A minibinder against the very short patch repair endonuclease of Stenotrophomonas

The binder covers a mixed surface on the Stenotrophomonas very short patch repair endonuclease, where aromatic side chains and loop backbone lie among acidic and basic residues. It has 67 residues and meets the target mainly through helices 2 and 3. All structures and binding outcomes here are computed, and none has been measured.

Target sequence: MIDRLTEAQRSLNMRRIRGIDTLPELILRRALHSLGLRYAVNKRDLPGSPDIALSRFKTVVFVHGCFWHGHACYRAKIPSTRTEFWTNKIQANQARDARVEHALRELHWRIIVVWECSLQGRTKLGAQNVANACFEFVNRNYPDRLEIAGQQSP

Starting binder: QEEEEREAWSSLPPELQEELEEAKEILKRAGLSPEEIRTELFNFLRDNYDGDSEEIFKIVEFVMSNQ

In silico complex, binder last:
């Protein structure tokens, strides 16, 4: 590898690499892999094309954007402009999420929902801590659903 | 590059372009950091646009560079 690119090329490359590397789902996937978990990504033959599918454990992981899926946290403020439009869009996503989870339960899949506020920002738990929680969940037989959110106020 | 990002942006339907810019402003007013805004915009496009992750990332970077 060339040790020194031009400053312009190096700065641009670092920005693009950092942007992709900081996506919460990718960081979580790396942490899951480091724990020995193997998975398929965007599994199209399952309802909702889950972001991460742990087939050995019949468990799927969804990594939800807090604003777009209407999580009750600091990232999901009600818009002040075109409020009805954005509210309807978010509510449609929530309705789709419910239908997807119902369909997955009918296929006997267990479900983990990871809110991005657990992976990024001032309430993050950290990708390793989230991955550890996923690991503990798949090594148990109950419950059939886990929801991981960012650290709430004590 | 900015030229590749602009080309990816130009491939977006105008209504998605408008929605993405509106979403950026909503998230800024909610106090999210630039990194958090990038992530939310990425997820929005992944759900609403049939492009691969590299194309979506370029579009998001273009929108973010307009600050």
């Amino acid at each position: 590898m060339i040790d020194r690119l031009t400053e312009a090329q190096r700065s641009l490359n670092m920005r693009r690499i950092r942007g992709i590397d900081t996506l919460p789902e990718l960081i979580l996937r790396r942490a899951l892999h480091s724990l020995g978990l193997r998975y398929a990504v965007n599994k199209r033959d399952l309802p909702g094309s889950p972001d991460i599918a742990l087939s050995r454990f019949k468990t799927v992981v969804f990594v939800h954007g807090c604003f777009w899926h209407g999580h009750a946290c600091y990232r999901a403020k009600i818009p002040s402009t075109r409020t009805e439009f954005w509210t309807n869009k978010i509510q449609a996503n929530q309705a789709r999420d419910a239908r997807v989870e119902h369909a997955l339960r009918e296929l006997h899949w267990r479900i983990i929902v990871v809110w991005e506020c657990s992976l990024q920002g001032r309430t993050k738990l950290g990708a390793q801590n989230v991955a550890n929680a996923c690991f503990e969940f798949v090594n148990r037989n109950y419950p059939d659903r886990l929801e991981i959110a960012g650290q709430q106020s004590p | 590059q900015e030229e590749e990002e602009r080309e990816a942006w130009s491939s977006l339907p105008p209504e998605l372009q408008e929605e993405l810019e509106e979403a950026k402003e909503i998230l800024k007013r909610a106090g999210l950091s630039p990194e958090e805004i990038r992530t939310e915009l990425f997820n929005f496009l992944r759900d609403n646009y049939d492009g691969d992750s590299e194309e979506i990332f370029k579009i998001v970077e273009f929108v973010m560079s307009n600050q």

Each trial is compared with the reference, the best design up to that point. Mutations always refer to the binder.

Trial 1 makes F42Y in helix 3, where the binder's Phe42 rests on target Leu23. With this mutation in place, the binder is predicted to bind about as before. Tyr42 keeps the contact, and its hydroxyl finds no target partner. The starting design remains the reference.

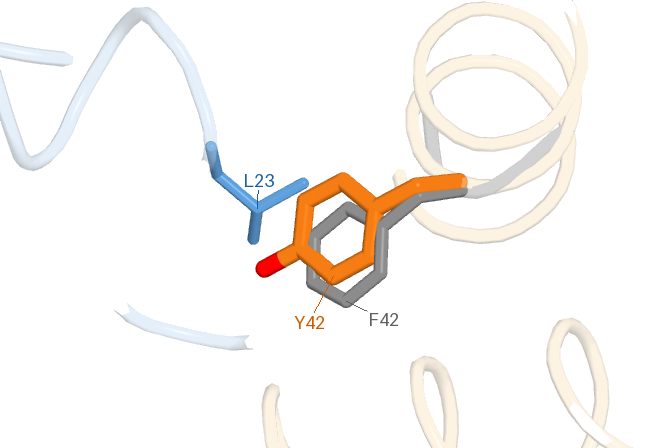
F42Y beside target Leu23, with the old side chain gray, the new one orange and target residues blue. Dashes in these pictures mark polar contacts in a single prediction; the description keeps to bonds found in a majority of the models.

Trial 2 makes R46Y, replacing a helix 3 arginine that forms salt bridges with target Glu25 and Asp51. The prediction flags it as probably looser than the reference, and it is dropped. The binder takes a different pose, with Tyr46 hydrogen-bonded to the backbone of target Phe67 and Arg75. A neutral ring cannot pair with the acids, which may explain the move.

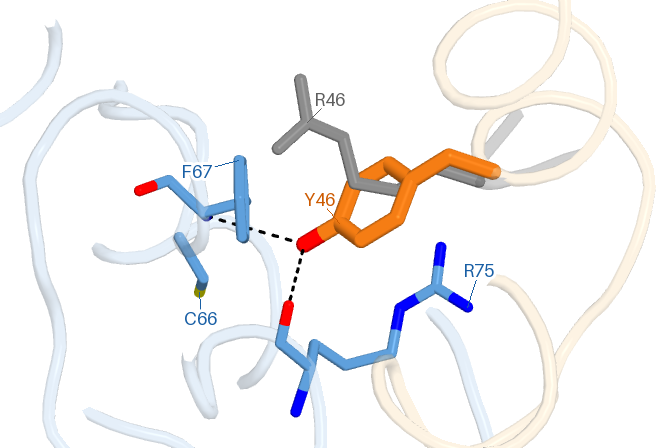
R46Y with target Cys66, Phe67 and Arg75, the old binder laid onto the new pose.

Trial 3 makes T39G in helix 3, where Thr39 lies against target Pro24 and hydrogen-bonds to Gln120. The variant shows improved predicted binding and becomes the reference. Gly39 only grazes the target, but the binder's Glu36 and Glu40 gain hydrogen bonds, and its Asn43 trades a bond to target Glu116 for one to the Val63 backbone. Glycine usually costs helix stability, but here removing the side chain may let the helix sit closer.

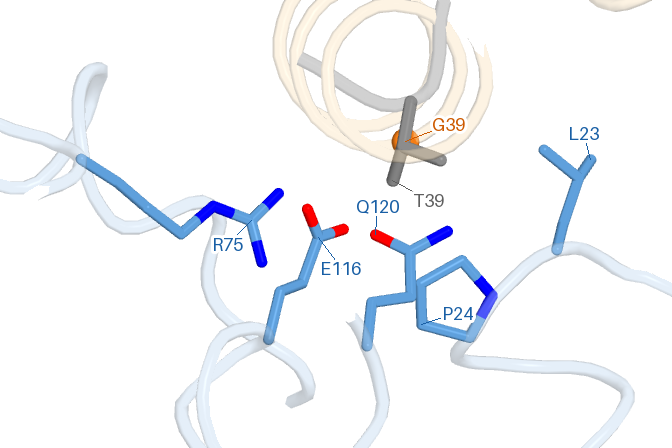
T39G with target Leu23, Pro24, Glu116 and Gln120.

Trial 4 makes N48D+F57M. Asn48 in helix 3 has no steady contact, while Phe57 in helix 4 covers target Arg18, Gly19, Ile20 and Leu23. With both mutations, computed binding stays about the same, and neither is kept. Asp48 forms a salt bridge with target Arg96, and Met57 covers much the same patch as the ring did. Their effects may be small or may cancel.

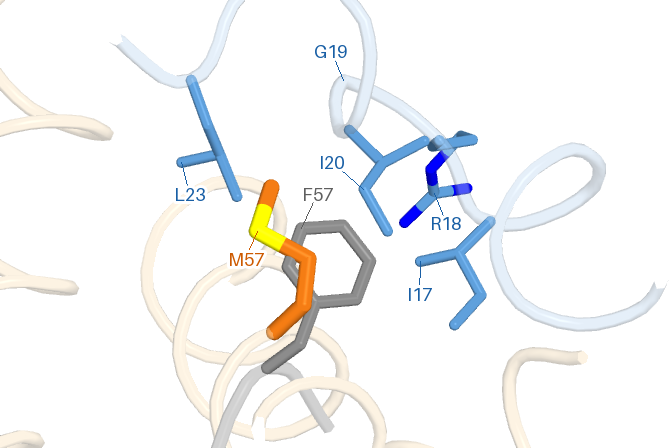
F57M with target Ile17, Arg18, Gly19, Ile20 and Leu23.

Trial 5 makes E19Y in helix 2, where Glu19 touches target Phe85 and forms a salt bridge with Lys89. The mutation is flagged as probably far looser in the prediction and is discarded. No reliable pose emerges. Despite the aromatic neighbors, the position seems to need its negative charge or to lack room for a ring.

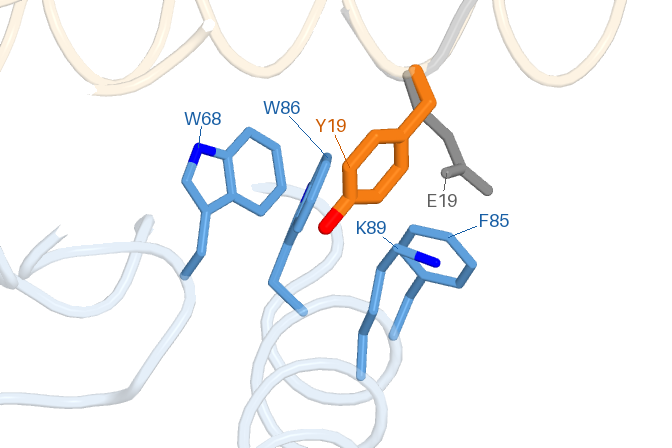
E19Y laid onto the earlier pose, with target Phe85, Trp86 and Lys89.

Trial 6 makes E5N+R46K. Glu5 in helix 1 has no lasting target contact, while Arg46 pairs with target Glu25 and Asp51 and hydrogen-bonds to Asn42. The variant shows improved predicted binding, and both mutations enter the reference. Asn5 stays clear of the target. Lys46 retains the arginine's partners and adds packing against Glu25. A slimmer cation may fit better, although neither mutation is tested alone.

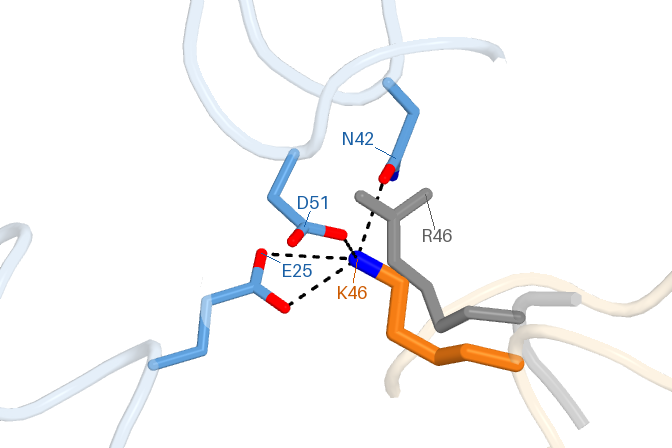
R46K with target Glu25, Asn42 and Asp51.

Trial 7 makes E36K in helix 3, where Glu36 hydrogen-bonds to target Tyr74 and lies against Arg75 and Gly121. With lysine here, the binder is predicted to bind far more loosely, so the reference stands. The complex has no dependable pose. Reversing the charge probably forfeits the Tyr74 bond and brings repulsion from Arg75.

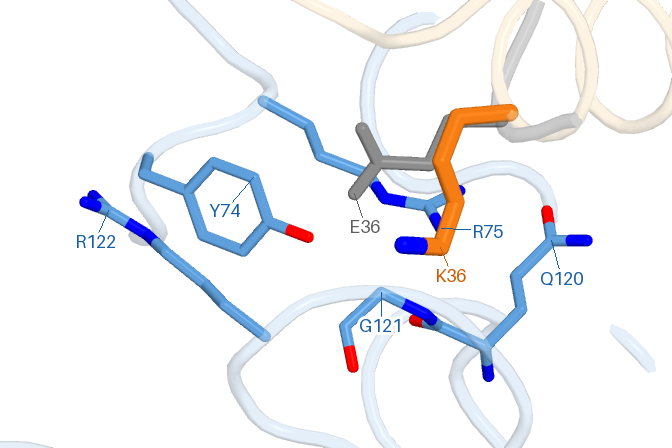
E36K laid onto the earlier pose, with target Tyr74, Arg75 and Arg122.

Trial 8 repeats F42Y on the current reference, whose Phe42 still contacts target Leu23. The prediction marks it as probably indistinguishable, and phenylalanine stays. Tyr42 again rests on Leu23, suggesting that the ring supplies the contact and the hydroxyl matters little.

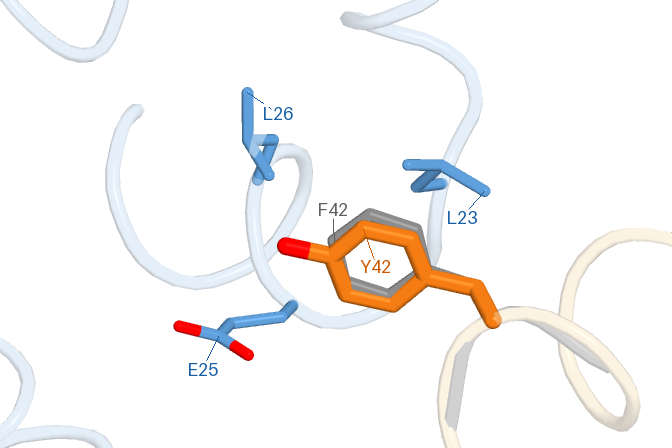
F42Y with target Leu23, Glu25 and Leu26.

Trial 9 makes L32R+E36M. Leu32, in the loop before helix 3, touches target Arg75, next to the bond between binder Glu36 and target Tyr74. The variant shows greatly reduced predicted binding and is set aside. Arg32 lies against Tyr74, while Met36 contacts Arg75 and Gly121 without the hydrogen bond. Both mutations make the binder more positive near a target arginine, so either could be responsible.

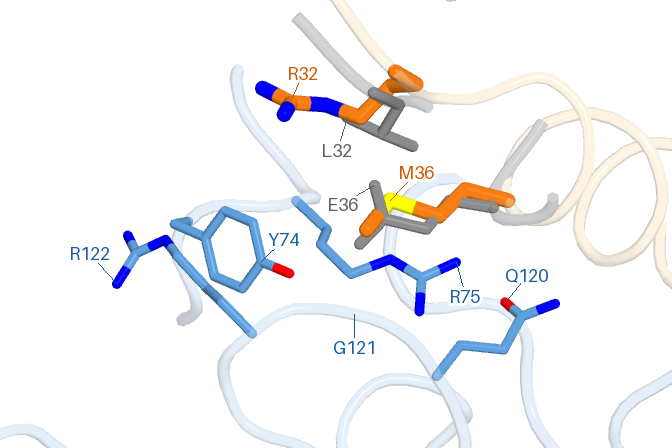
L32R+E36M with target Tyr74, Arg75 and Gly121.

Trial 10 makes A23L+L27S+N43R. In helix 2, Ala23 touches target Trp68 and Leu27 touches Phe67. In helix 3, Asn43 hydrogen-bonds to target His69 and the backbone of Val63 and Gly65. With all three mutations, the binder is expected to bind far more loosely, and none is kept. No trustworthy pose is found. Leucine and arginine may crowd close-fitting sites while serine gives up hydrophobic contact, but these effects cannot be separated.

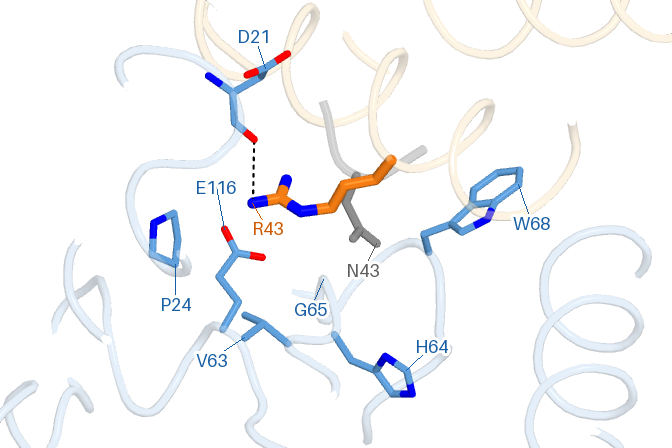
N43R with target Val63, His64, Gly65 and Trp68.

Trial 11 makes S65K in helix 4, at a serine with no steady target contact. It is flagged as probably equivalent in computed binding and is not carried forward. Lys65 also finds no partner, so its charge appears too remote to matter.

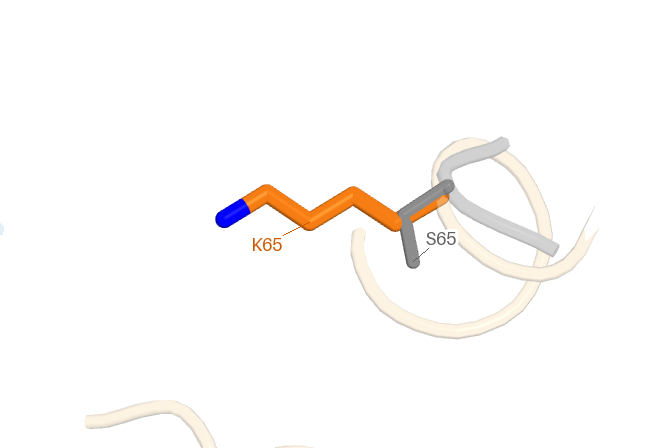
S65K, with no target residue close enough to be drawn.

Trial 12 makes L27F+E35S+D47R. Leu27 rests on target Phe67. In helix 3, Glu35 has a backbone hydrogen bond with target Gln120, and Asp47 bonds to His69. The variant shows improved predicted binding and becomes the reference. Phe27 reaches both Phe67 and Trp68, and Ser35 keeps the backbone bond. Arg47 forms a salt bridge with target Asp51 and hydrogen-bonds to His64, His69 and the Val63 backbone. Broader aromatic packing and better charge matching are both plausible causes, and no mutation earns the credit alone.

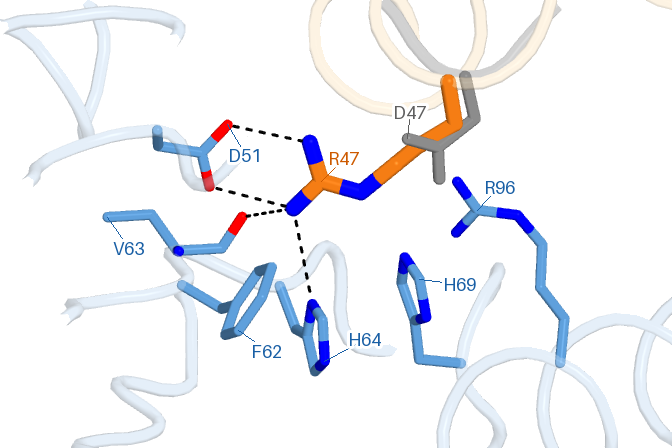
D47R with target Asp51, Val63, His64 and His69.

Trial 13 makes E36Y+L41F+F44Y, all in helix 3. Glu36 bonds to target Tyr74, Leu41 only brushes Trp68, and Phe44 rests on that tryptophan. With these mutations, the binder is predicted to bind far more loosely, and the reference is unchanged. Phe41 and Tyr44 both contact Trp68, but Tyr36 bonds to the Arg75 backbone and loses Tyr74. The binder's Glu40 also loses its salt bridge with target Arg75. The added aromatic contact apparently cannot offset these polar losses.

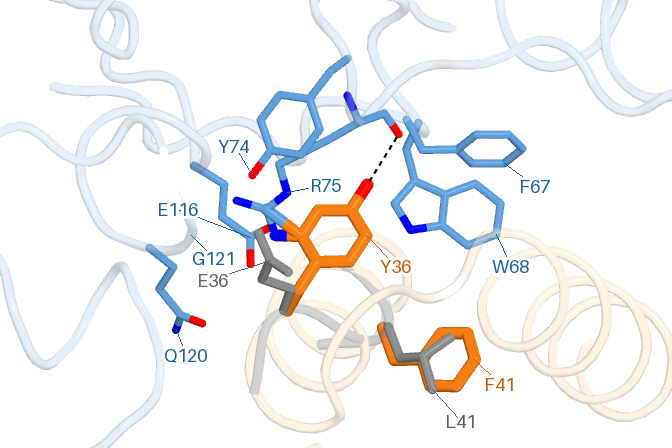
E36Y and L41F with target Trp68, Tyr74 and Arg75.

Trial 14 makes E19Q+F27I+E54M. Glu19 pairs with target Lys89, Phe27 spans Phe67 and Trp68, and Glu54 in helix 4 touches Ile17. The prediction flags the set as probably far looser, and it is dropped. The pose shifts, Gln19 has no salt bridge, Ile27 reaches only Phe67, and Met54 lies against target Ile20. Together with E19Y, this suggests that the charge at position 19 matters, although the other mutations may contribute.

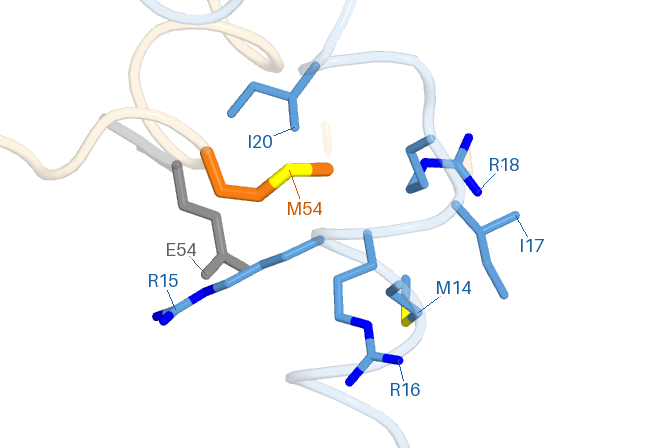
E54M with target Met14, Ile17, Arg18 and Ile20.

Trial 15 makes E40W+K46N+G51Y. In helix 3, Glu40 hydrogen-bonds to the backbone of target Cys66 and Phe67 and pairs with Arg75, while Lys46 pairs with Glu25 and Asp51. The binder's Gly51, in a loop, has no steady contact. The variant shows greatly reduced predicted binding and is discarded. It yields no credible pose. Losing both charges is a likely cause, and tryptophan may also be too large for the enclosed site.

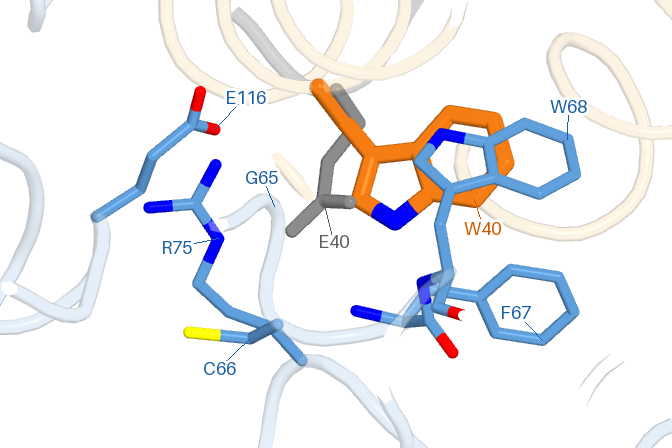
E40W laid onto the earlier pose, with target Cys66, Phe67, Trp68 and Arg75.

Trial 16 makes N43A+K46E+R47E along helix 3. Asn43 bonds to the target backbone at Val63 and Gly65, while Lys46 and Arg47 both pair with target Asp51. With these replacements, modelled binding is far looser, so none is retained. The binder has no well-defined pose. The glutamates would face an acidic patch, and alanine cannot make the asparagine's side-chain bonds, which together probably explains the loss.

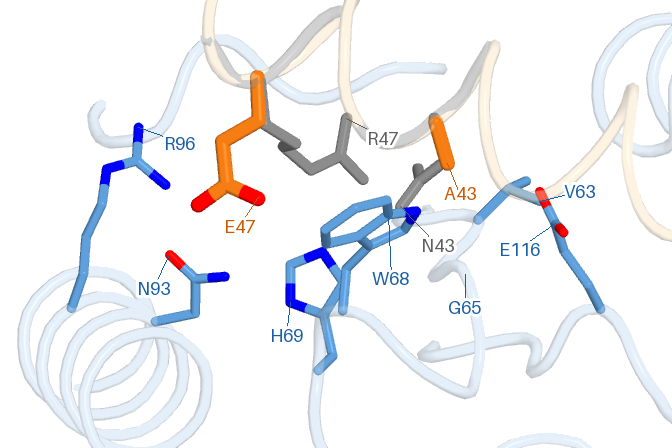
N43A and R47E laid onto the earlier pose, with target Val63, Gly65 and His69.

Trial 17 makes E36L, replacing the glutamate that bonds to target Tyr74 beside Arg75. The prediction marks it as probably looser than the reference, and glutamate stays. Leu36 touches Arg75, Gln120 and Gly121 but not Tyr74, and the binder's Ser35 and Glu40 lose backbone hydrogen bonds. Since the mutation stands alone, it suggests that nonpolar packing cannot replace the carboxylate.

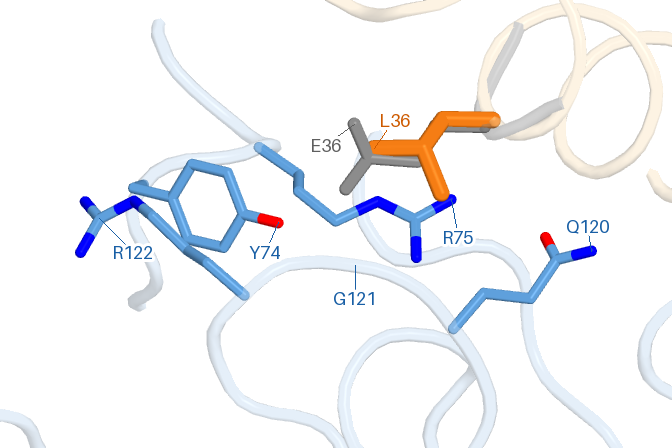
E36L with target Tyr74, Arg75, Gln120 and Gly121.

Trial 18 makes E36Y+R47L. Glu36 sits against target Tyr74 and Arg75, and Arg47 engages Asp51, His64 and His69. The variant shows greatly reduced predicted binding and is not kept. The pose shifts, with Tyr36 bonding to Arg75 and Leu47 resting on Trp68 and His69. The binder's Glu40 loses its bond to the target's Phe67 backbone. Removing charged contacts at both ends of this stretch probably unseats helix 3.

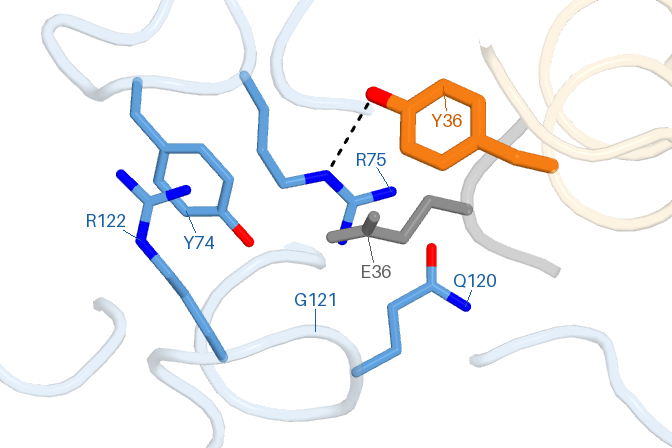
E36Y with target Tyr74, Arg75, Gln120 and Gly121.

The best design overall comes from trial 12 and carries E5N+L27F+E35S+T39G+R46K+D47R. Its interface is modelled with confidence, and its predicted binding is far better than that of the starting design.

Final binder: QEEENREAWSSLPPELQEELEEAKEIFKRAGLSPSEIRGELFNFLKRNYDGDSEEIFKIVEFVMSNQ

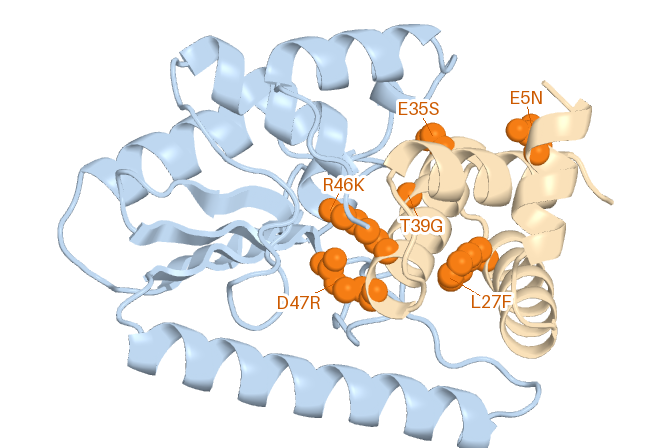
The whole final complex, with the target pale blue, the binder pale orange and the side chains that differ from the start as orange spheres.

The predictions favor a closely seated helix 3 whose charges complement the target. Glycine is preferred to threonine at binder position 39, and glutamate is preferred at 36, beside target Tyr74 and Arg75. Positive side chains, Lys46 and Arg47, suit the acidic patch of target Glu25 and Asp51. The binder's Glu40 and Asn43 bond to the target backbone between Val63 and Phe67 and appear worth keeping, although they are only mutated in combination.

On helix 2, the predictions favor glutamate at 19, facing target Lys89. The binder's Ala23, Phe27 and Phe44 provide nonpolar cover for target Phe67 and Trp68. Position 42 accepts phenylalanine or tyrosine against target Leu23, and position 65 tolerates lysine without predicted gain. The changes to avoid are reversing interface charges and trading the charged residues at binder positions 19, 36, 40, 46 and 47 for neutral ones, even where the replacement finds new contacts.